Substitutions in a minibinder against TssJ

The target is the type VI secretion system lipoprotein TssJ from Elioraea.

Target sequence: MTARREAAPGRRLVLASLGAALVAAAGQPPPPVVDLTVQIGPNVNPGVDGRPLPVAVKLYLLTAAGRFQAADVFALIEREAATLGAELIASEQIVFEPGQTRQITREADGRTRFLGAAVLFRDIDRAQWKSIAPVASTGVTRLRLTADRLESALNPA

Starting binder sequence: MRFRRFSDEEIDALFAAAENEDDAYEVLLYLLALSEYRDDDDDDDYVARFFSRYRDHRRRIRRRR

A model of the two together, with the target as the first chain:
């Protein structure tokens, strides 16, 4: 004996419409979230006298990695849109102090697949200034950007 | 923060006061700190000019003999 799935047309339509609206709103995946810890070491970015200096970090939300990986620092910074083209979703820049740790949480556009980081060291020609990490298309991607002396890295947290 | 944008002349004057690469870099940091932003419109051209000025000034310092 099978249970009947029958409801009056008006009630079914109302329930389906309400359920469809709720499912459409709840059924859209929430935007992916990037949860980034930026950890700046106490000896970061030494000046000529060896004193640590503040450092600027440029963060890039990207659809793909190729143009970011190929770019030199000044093309990336001075001509960002031309350099990254359609791979660029958004960018932001933040200045950090030596020894600073900050948590940065961003909802990202659903097309986001990578976070690129450019740490703008004073002695850029000797620095490991560029890194990139994948961003999951759903849910929270937890990353840690570290920078000390002239080296930076972007890794899963 | 309600900082007014610097004109190109003001930016050039800040860099002109920098006589070595470290001072030029500190001018760049100063400008970037005042202009923290998320880039989603035409305002990124303003910050890009800081880097262009810095790069050009650093190049002049390196060629000075």
């Amino acid at each position: 004996m099978t249970a009947r799935r029958e409801a009056a047309p008006g009630r079914r339509l109302v329930l389906a419409s309400l359920g469809a609206a709720l499912v459409a709103a709840a059924g859209q995946p929430p935007p992916p979230v990037v949860d980034l810890t930026v950890q700046i070491g106490p000896n970061v970015n030494p000046g000529v006298d060896g004193r640590p200096l503040p450092v600027a970090v440029k963060l890039y939300l990207l659809t793909a990695a190729g143009r970011f990986q190929a770019a030199d620092v000044f093309a990336l910074i001075e001509r960002e849109a031309a350099t990254l083209g359609a791979e660029l979703i958004a960018s932001e820049q933040i200045v950090f102090e030596p020894g600073q740790t900050r948590q940065i949480t961003r909802e990202a556009d659903g097309r986001t697949r990578f976070l690129g980081a450019a740490v703008l060291f004073r002695d850029i020609d000797r620095a490991q200034w560029k890194s990139i990490a994948p961003v999951a298309s759903t849910g929270v991607t937890r990353l840690r950007l570290t920078a000390d002396r002239l080296e930076s890295a972007l890794n899963p947290a | 923060m309600r900082f007014r944008r610097f004109s190109d002349e003001e930016i050039d004057a800040l860099f002109a006061a920098a006589e070595n690469e470290d001072d030029a870099y500190e001018v760049l940091l100063y400008l970037l700190a005042l202009s923290e932003y998320r880039d989603d419109d035409d305002d990124d051209d303003y910050v890009a000019r800081f880097f262009s000025r810095y790069r050009d000034h650093r190049r002049r310092i390196r060629r000075r003999r």

All structures and outcomes here are predictions, with no measured affinities behind them.

E26R, in the binder's second helix, is predicted to be neutral. Glutamate and arginine both only graze target Leu53, which may be why reversing the charge matters little. The starting design remains the reference, meaning the best design so far, on which each variant is built and against which it is judged.

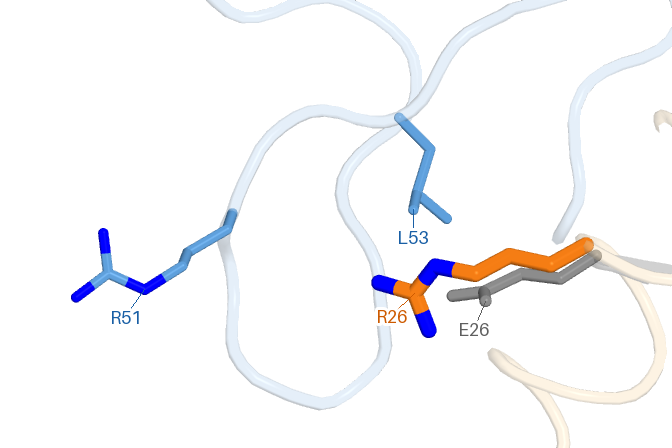
E26R near target Arg51 and Leu53, with the old side chain in gray, the new one in orange and target residues in blue. The close-ups each come from a single predicted structure, whose polar contacts are dashed; a bond that most other predictions lack is treated as absent in the text.

Y54H, in the third helix, is predicted to be strongly deleterious. Binder Tyr54 has only marginal contact with target Arg122, yet the histidine variant cannot be placed reliably on the target. So slight a contact does not explain the result; the larger ring may support the binder's own fold.

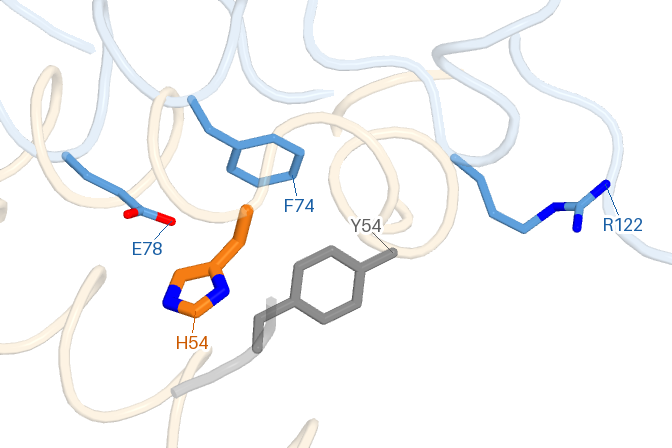
Y54H laid onto the reference pose, near target Phe74, Glu78 and Arg122.

The L29V variant is predicted to bind much more tightly and becomes the reference. In the second helix, binder Leu29 rests against target Pro54 and Val55, whereas the shorter valine meets Pro54 and Val95. The binder shifts, bringing its Asp22 against target Gly47 and its Tyr25 against target Asn45, while its Phe51 leaves target Leu120. A compact, beta-branched side chain may let the helix settle better on this nonpolar patch.

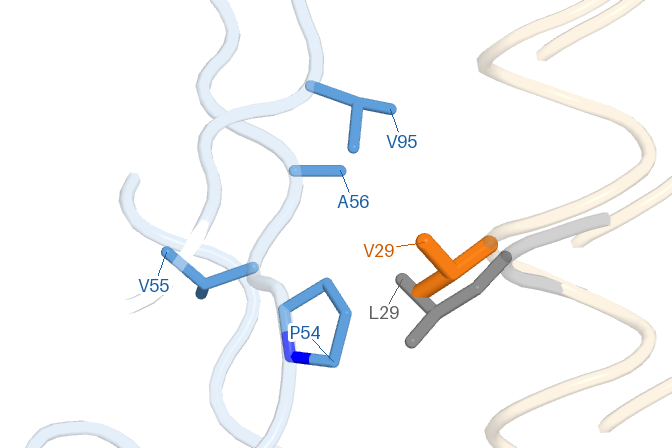
L29V with target Pro54, Val55, Ala56 and Val95.

With V47I, in the third helix, predicted affinity is lower. Binder Val47 lies against target Lys58 and Gln93, and isoleucine keeps only Gln93. The pose moves, and a hydrogen bond to target Gln93 passes from binder Tyr46 to binder Ser35. The extra methyl group may fit poorly in these surroundings.

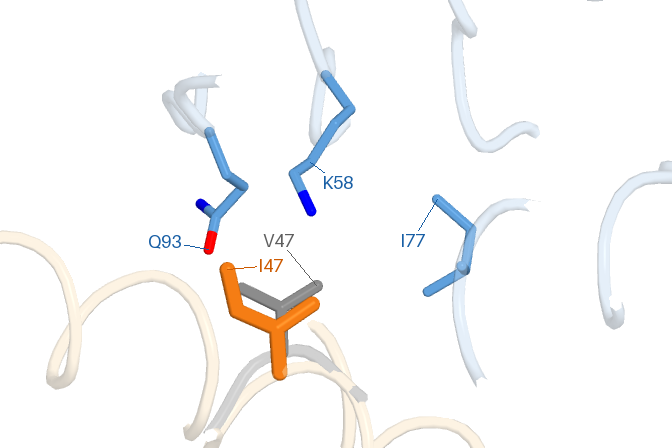
V47I with target Lys58, Ile77 and Gln93, the old binder laid onto the new pose.

E36F, in the loop between the second and third helices, is computed to be unfavorable. Binder Glu36 lies along target Ile94 and hydrogen-bonds to the backbone of target Val95. Phenylalanine cannot make that side-chain bond and finds no lasting contact in the shifted pose, suggesting that a polar tip is useful even beside these hydrophobic residues.

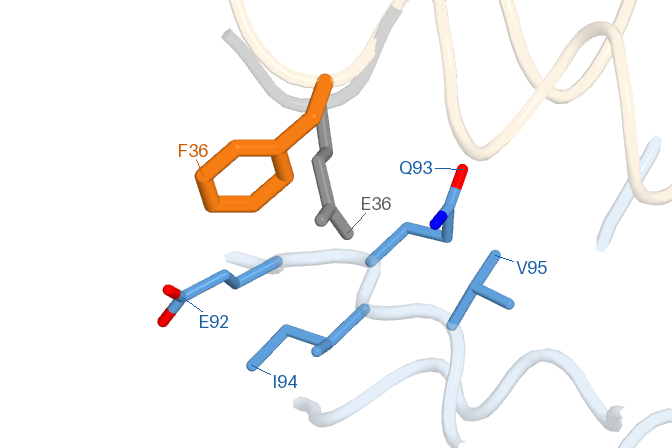
E36F with target Glu92, Gln93, Ile94 and Val95.

F51E is predicted to be severely damaging. Binder Phe51, in the third helix, nestles against Phe74, Ile77 and Glu78 on a target helix. Glutamate holds none of these contacts, and the binder adopts a different pose. A carboxylate is probably ill suited to a largely nonpolar patch that already has an acid at its edge.

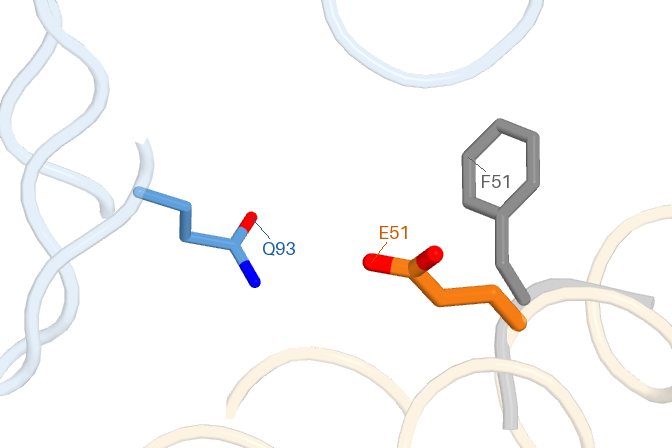
F51E near target Gln93, the old binder laid onto the new pose.

F51Y is predicted to be beneficial and joins L29V in the reference. Tyrosine preserves the ring's contacts with target Phe74, Ile77 and Glu78 and also reaches Leu120. The accompanying shift separates binder Asp45 from the like-charged target Glu80, though binder Tyr46 loses its hydrogen bond to target Gln93. Broader packing and reduced repulsion could both contribute.

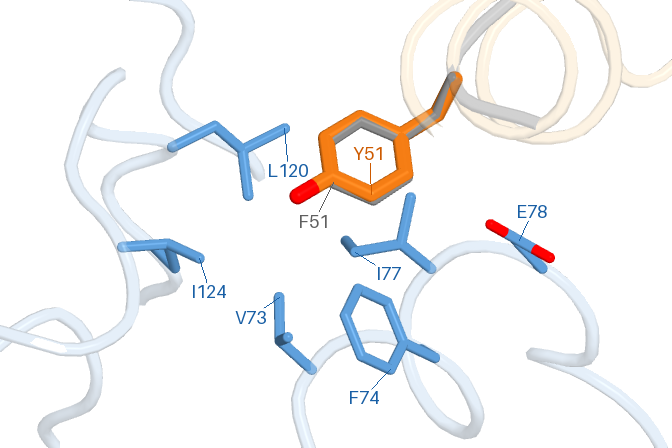
F51Y with target Phe74, Ile77, Glu78 and Leu120.

Together, D22N, V29W and R55Y are predicted to be strongly deleterious. In the reference, binder Asp22 forms a salt bridge with target Arg122, and binder Arg55 forms one with target Glu78. The variant removes both binder charges, puts a bulky indole beside target Pro54, Ala56 and Val95, and yields no dependable binding arrangement. Lost charge pairing and crowding are both plausible causes, but they cannot be separated.

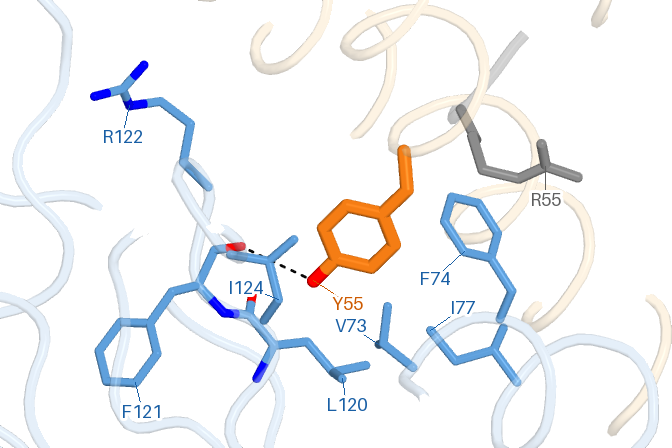
R55Y with target residues including Phe74, Ile77 and Arg122.

The combination of V29I, L32F and D44A is predicted to be advantageous, and all three enter the reference. Binder Ile29 sits against target Pro54, Val55 and Val95, where valine makes only light contact in the preceding reference. One helical turn along, binder Leu32 meets only target Gln93, while phenylalanine also covers Ala56 and Leu120. Binder Ala44 brushes target Glu80 and Ser91, replacing an aspartate with no regular partner.

Elsewhere, binder Tyr37 gains a hydrogen bond to target Lys58, binder Tyr25 moves its hydrogen bond from the backbone of target Leu120 to that of Pro54, and binder Asp22 loses its salt bridge. Fuller hydrophobic packing is a reasonable explanation, although no single substitution can be credited.

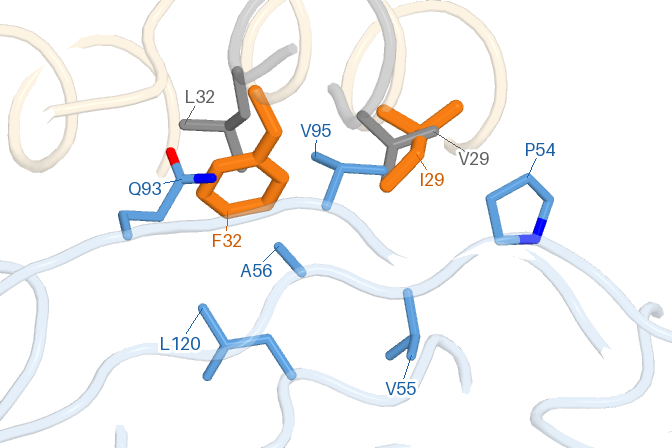
L32F and V29I with target Pro54, Val55, Ala56, Gln93, Val95 and Leu120.

A variant carrying N20T, D41G and V47I is predicted to bind much more weakly. Binder positions 20 and 41 have no persistent target contact before or after, and position 47 still only skims target Gln93. Binder Glu21 cedes its salt bridge with target Arg122 to binder Asp22. These contacts explain little, though glycine might loosen the third helix.

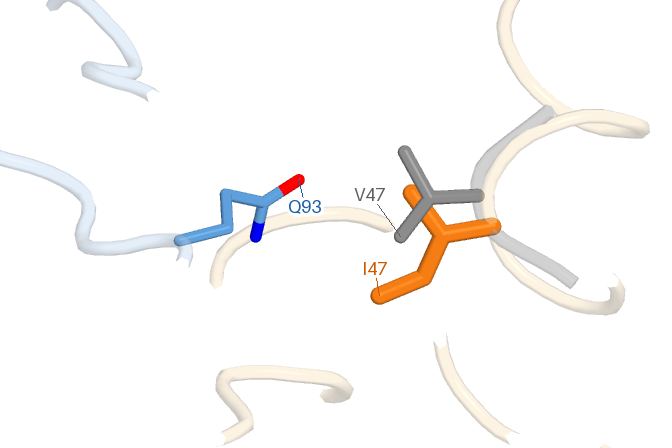
V47I beside target Gln93.

E26Q, A33E and D39E together are computed to be highly unfavorable. Binder Gln26 just reaches target Leu53, and binder Glu39 retains the aspartate's packing against target Ala90 and backbone hydrogen bond with Ser91. Binder Glu33 presses on target Val95 more than alanine does, but brings a negative charge near target Glu97, and binder Ile29 loses touch with Val95. Repulsion and crowding there may contribute, although A33E is not tested alone.

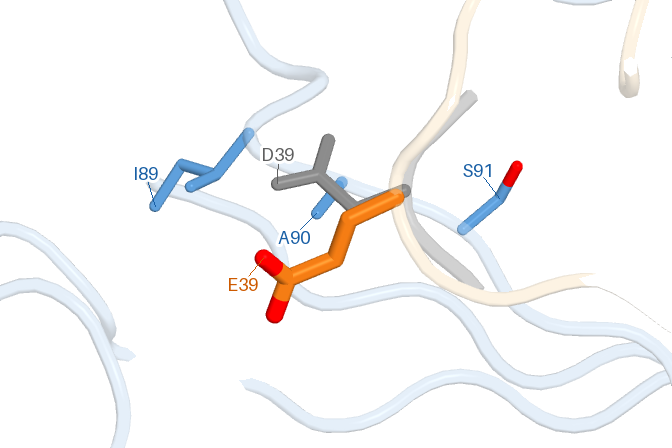
D39E with target Ile89, Ala90 and Ser91.

V47I alone, on the current reference, is predicted to be deleterious. Isoleucine turns a glancing contact with target Gln93 into closer packing, with no other contact changes to account for the loss. More contact does not necessarily mean higher predicted affinity.

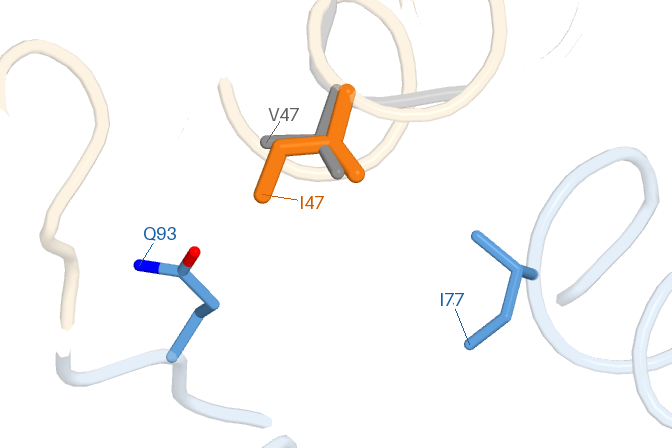
V47I with target Ile77 and Gln93.

With E36A, R38E and R55M, predicted affinity is far lower. Binder Ala36 gives up the packing against target Ile94 and the hydrogen bond to Val95. Binder Arg38 lies against target Glu92 and Arg106, whereas glutamate engages neither, despite a charge that might seem to suit Arg106. Binder Met55 keeps target Phe74 but cannot form the salt bridge with Glu78. The losses probably accumulate across the loop and third helix.

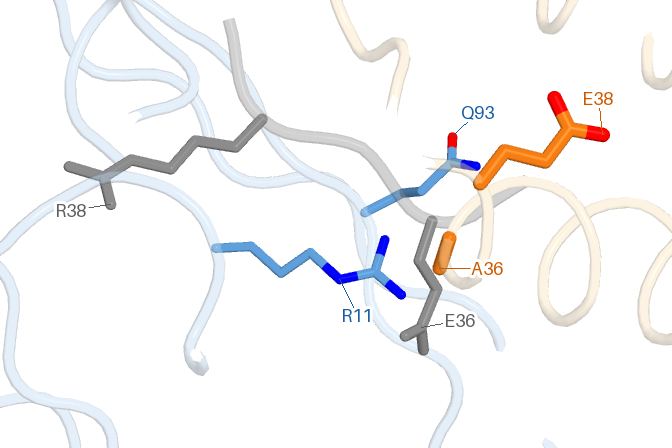
R38E and E36A with target Arg11 and Gln93, the old binder laid onto the new pose.

V47I combined with A48G and R59E is predicted to be tolerated, with no clear change, so the reference stands. Binder Ile47 again meets target Gln93. Glycine at binder position 48 trades alanine's packing against target Glu78 for faint contact with Ile77 and Glu78, while position 59 stays off the interface. The companion substitutions appear to offset the cost of isoleucine, perhaps because a smaller neighbor gives it room.

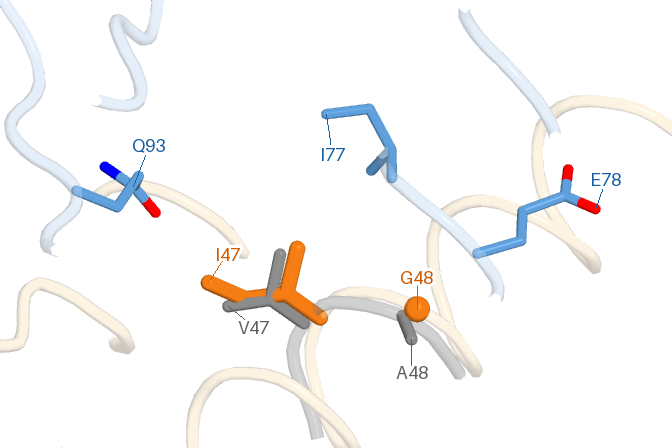
A48G and V47I with target Ile77, Glu78 and Gln93.

R59E by itself is predicted to be neutral and is not kept. Neither side chain at this third-helix position engages the target consistently. This fits the idea that A48G supplies the compensation in the preceding variant, without proving it.

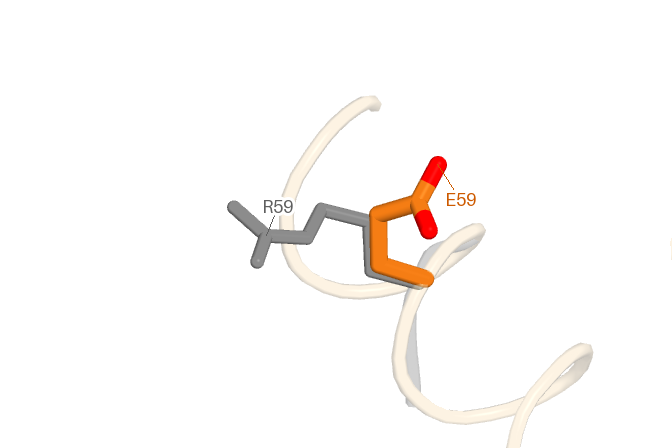
R59E, with no target residue close enough to draw.

F15Y, in the first helix, is predicted to be damaging. Neither ring has a stable target contact, yet binder Glu36 loses its hydrogen bond to target Val95, and binder Tyr37 loses those to target Lys58 and Ser91. The added hydroxyl may disturb the binder's internal packing and thereby move the loop.

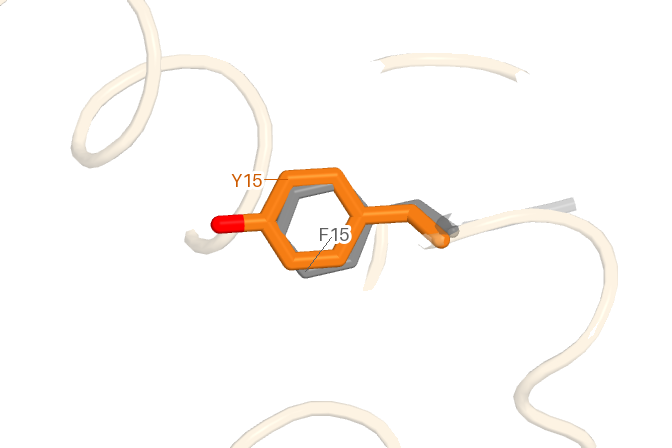
F15Y, with no target residue near enough to show.

The D41G variant is predicted to bind more weakly. Neither residue holds on to the target, though binder Tyr37 stops packing against target Ser91 and the second helix gains some contact. Glycine favors flexibility and may destabilize the start of the third helix next to the binding loop. It could also be part of the larger loss seen alongside N20T and V47I.

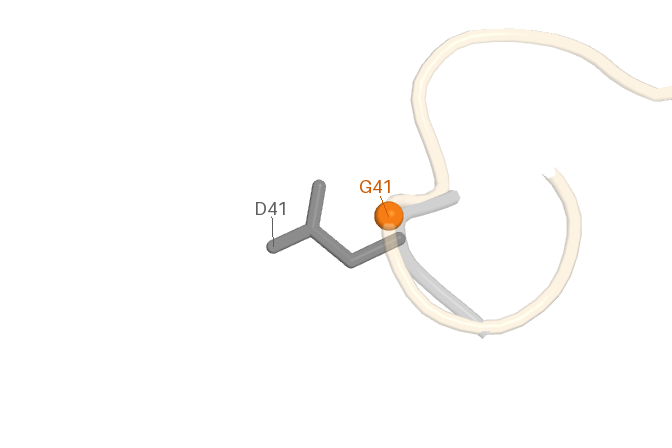
D41G, with no target residue in drawing range.

R38W is computed to be unfavorable. Tryptophan removes the like-charge pairing with target Arg106, but also loses the arginine's packing against that residue and target Glu92. The neighboring binder Tyr37 loses its hydrogen bonds to target Lys58 and Ser91. A long, flexible side chain seems to fit this polar surface better than a rigid indole.

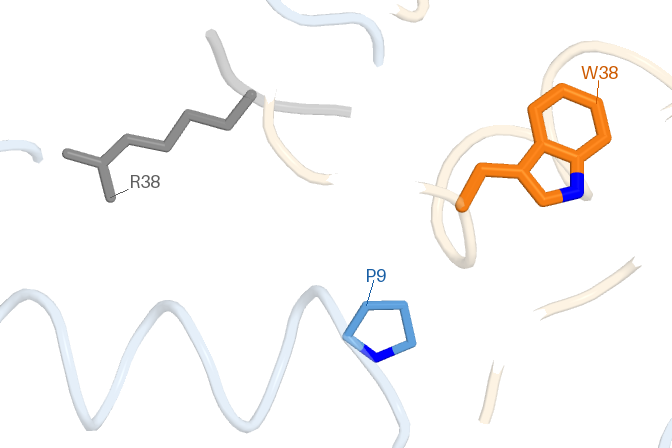
R38W near target Pro9, the old binder laid onto the new pose.

The set E36W, R38N and R58I is predicted to be strongly deleterious. Binder Trp36 only brushes target Gln93 and Ile94 and lacks the hydrogen bond to Val95. Binder Asn38 leaves target Glu92 and Arg106, and binder Ile58 loses the arginine's slight contacts with target Arg122, Ile124 and Asp125. The pose shifts as well. Disruption of the loop is a likely contributor, in keeping with the single substitutions at positions 36 and 38.

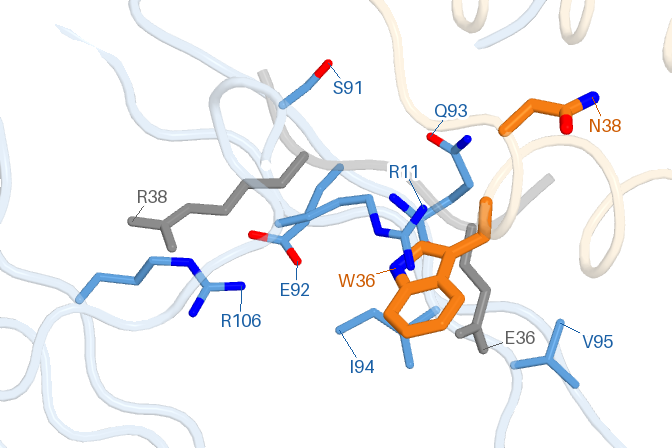
E36W and R38N with target Glu92, Gln93, Ile94, Val95 and Arg106.

The best design overall carries L29I, L32F, D44A and F51Y relative to the start, and is predicted to bind much more tightly than the starting binder, with a confidently modelled interface.

Final binder sequence: MRFRRFSDEEIDALFAAAENEDDAYEVLIYLFALSEYRDDDDDADYVARFYSRYRDHRRRIRRRR

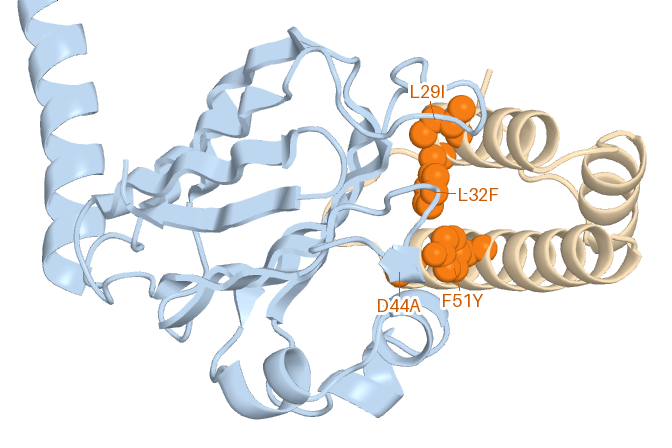
The final complex, with the target in pale blue, the binder in pale orange and side chains that differ from the start as orange spheres.

Against TssJ, the predictions favor hydrophobic packing from two binder helices and polar contacts from the loop between them. On the second helix, they favor a beta-branched aliphatic residue at position 29 against target Pro54 and Val95, with Ile29 and Phe32 occurring together in the best design. Binder Glu21 pairs with target Arg122, while binder Asp22 and Tyr25 hydrogen-bond to target Val48 and Asn45, respectively. On the third helix, position 51 calls for an aromatic ring, preferably tyrosine, against target Phe74 and Ile77, with binder Arg55 pairing with target Glu78 nearby.

In the loop, the predictions favor keeping binder Glu36 for its hydrogen bond to the target backbone and Arg38 for its packing, while binder Tyr37 and Asp39 pair backbone to backbone with target Gln93 and Ser91. They disfavor glutamate at binder position 51, bulky aromatics at 36 or 38, and isoleucine at 47 while Ala48 is present. They also favor leaving binder Phe15, Asp41 and Tyr54 in place, even though these make little or no contact with the target.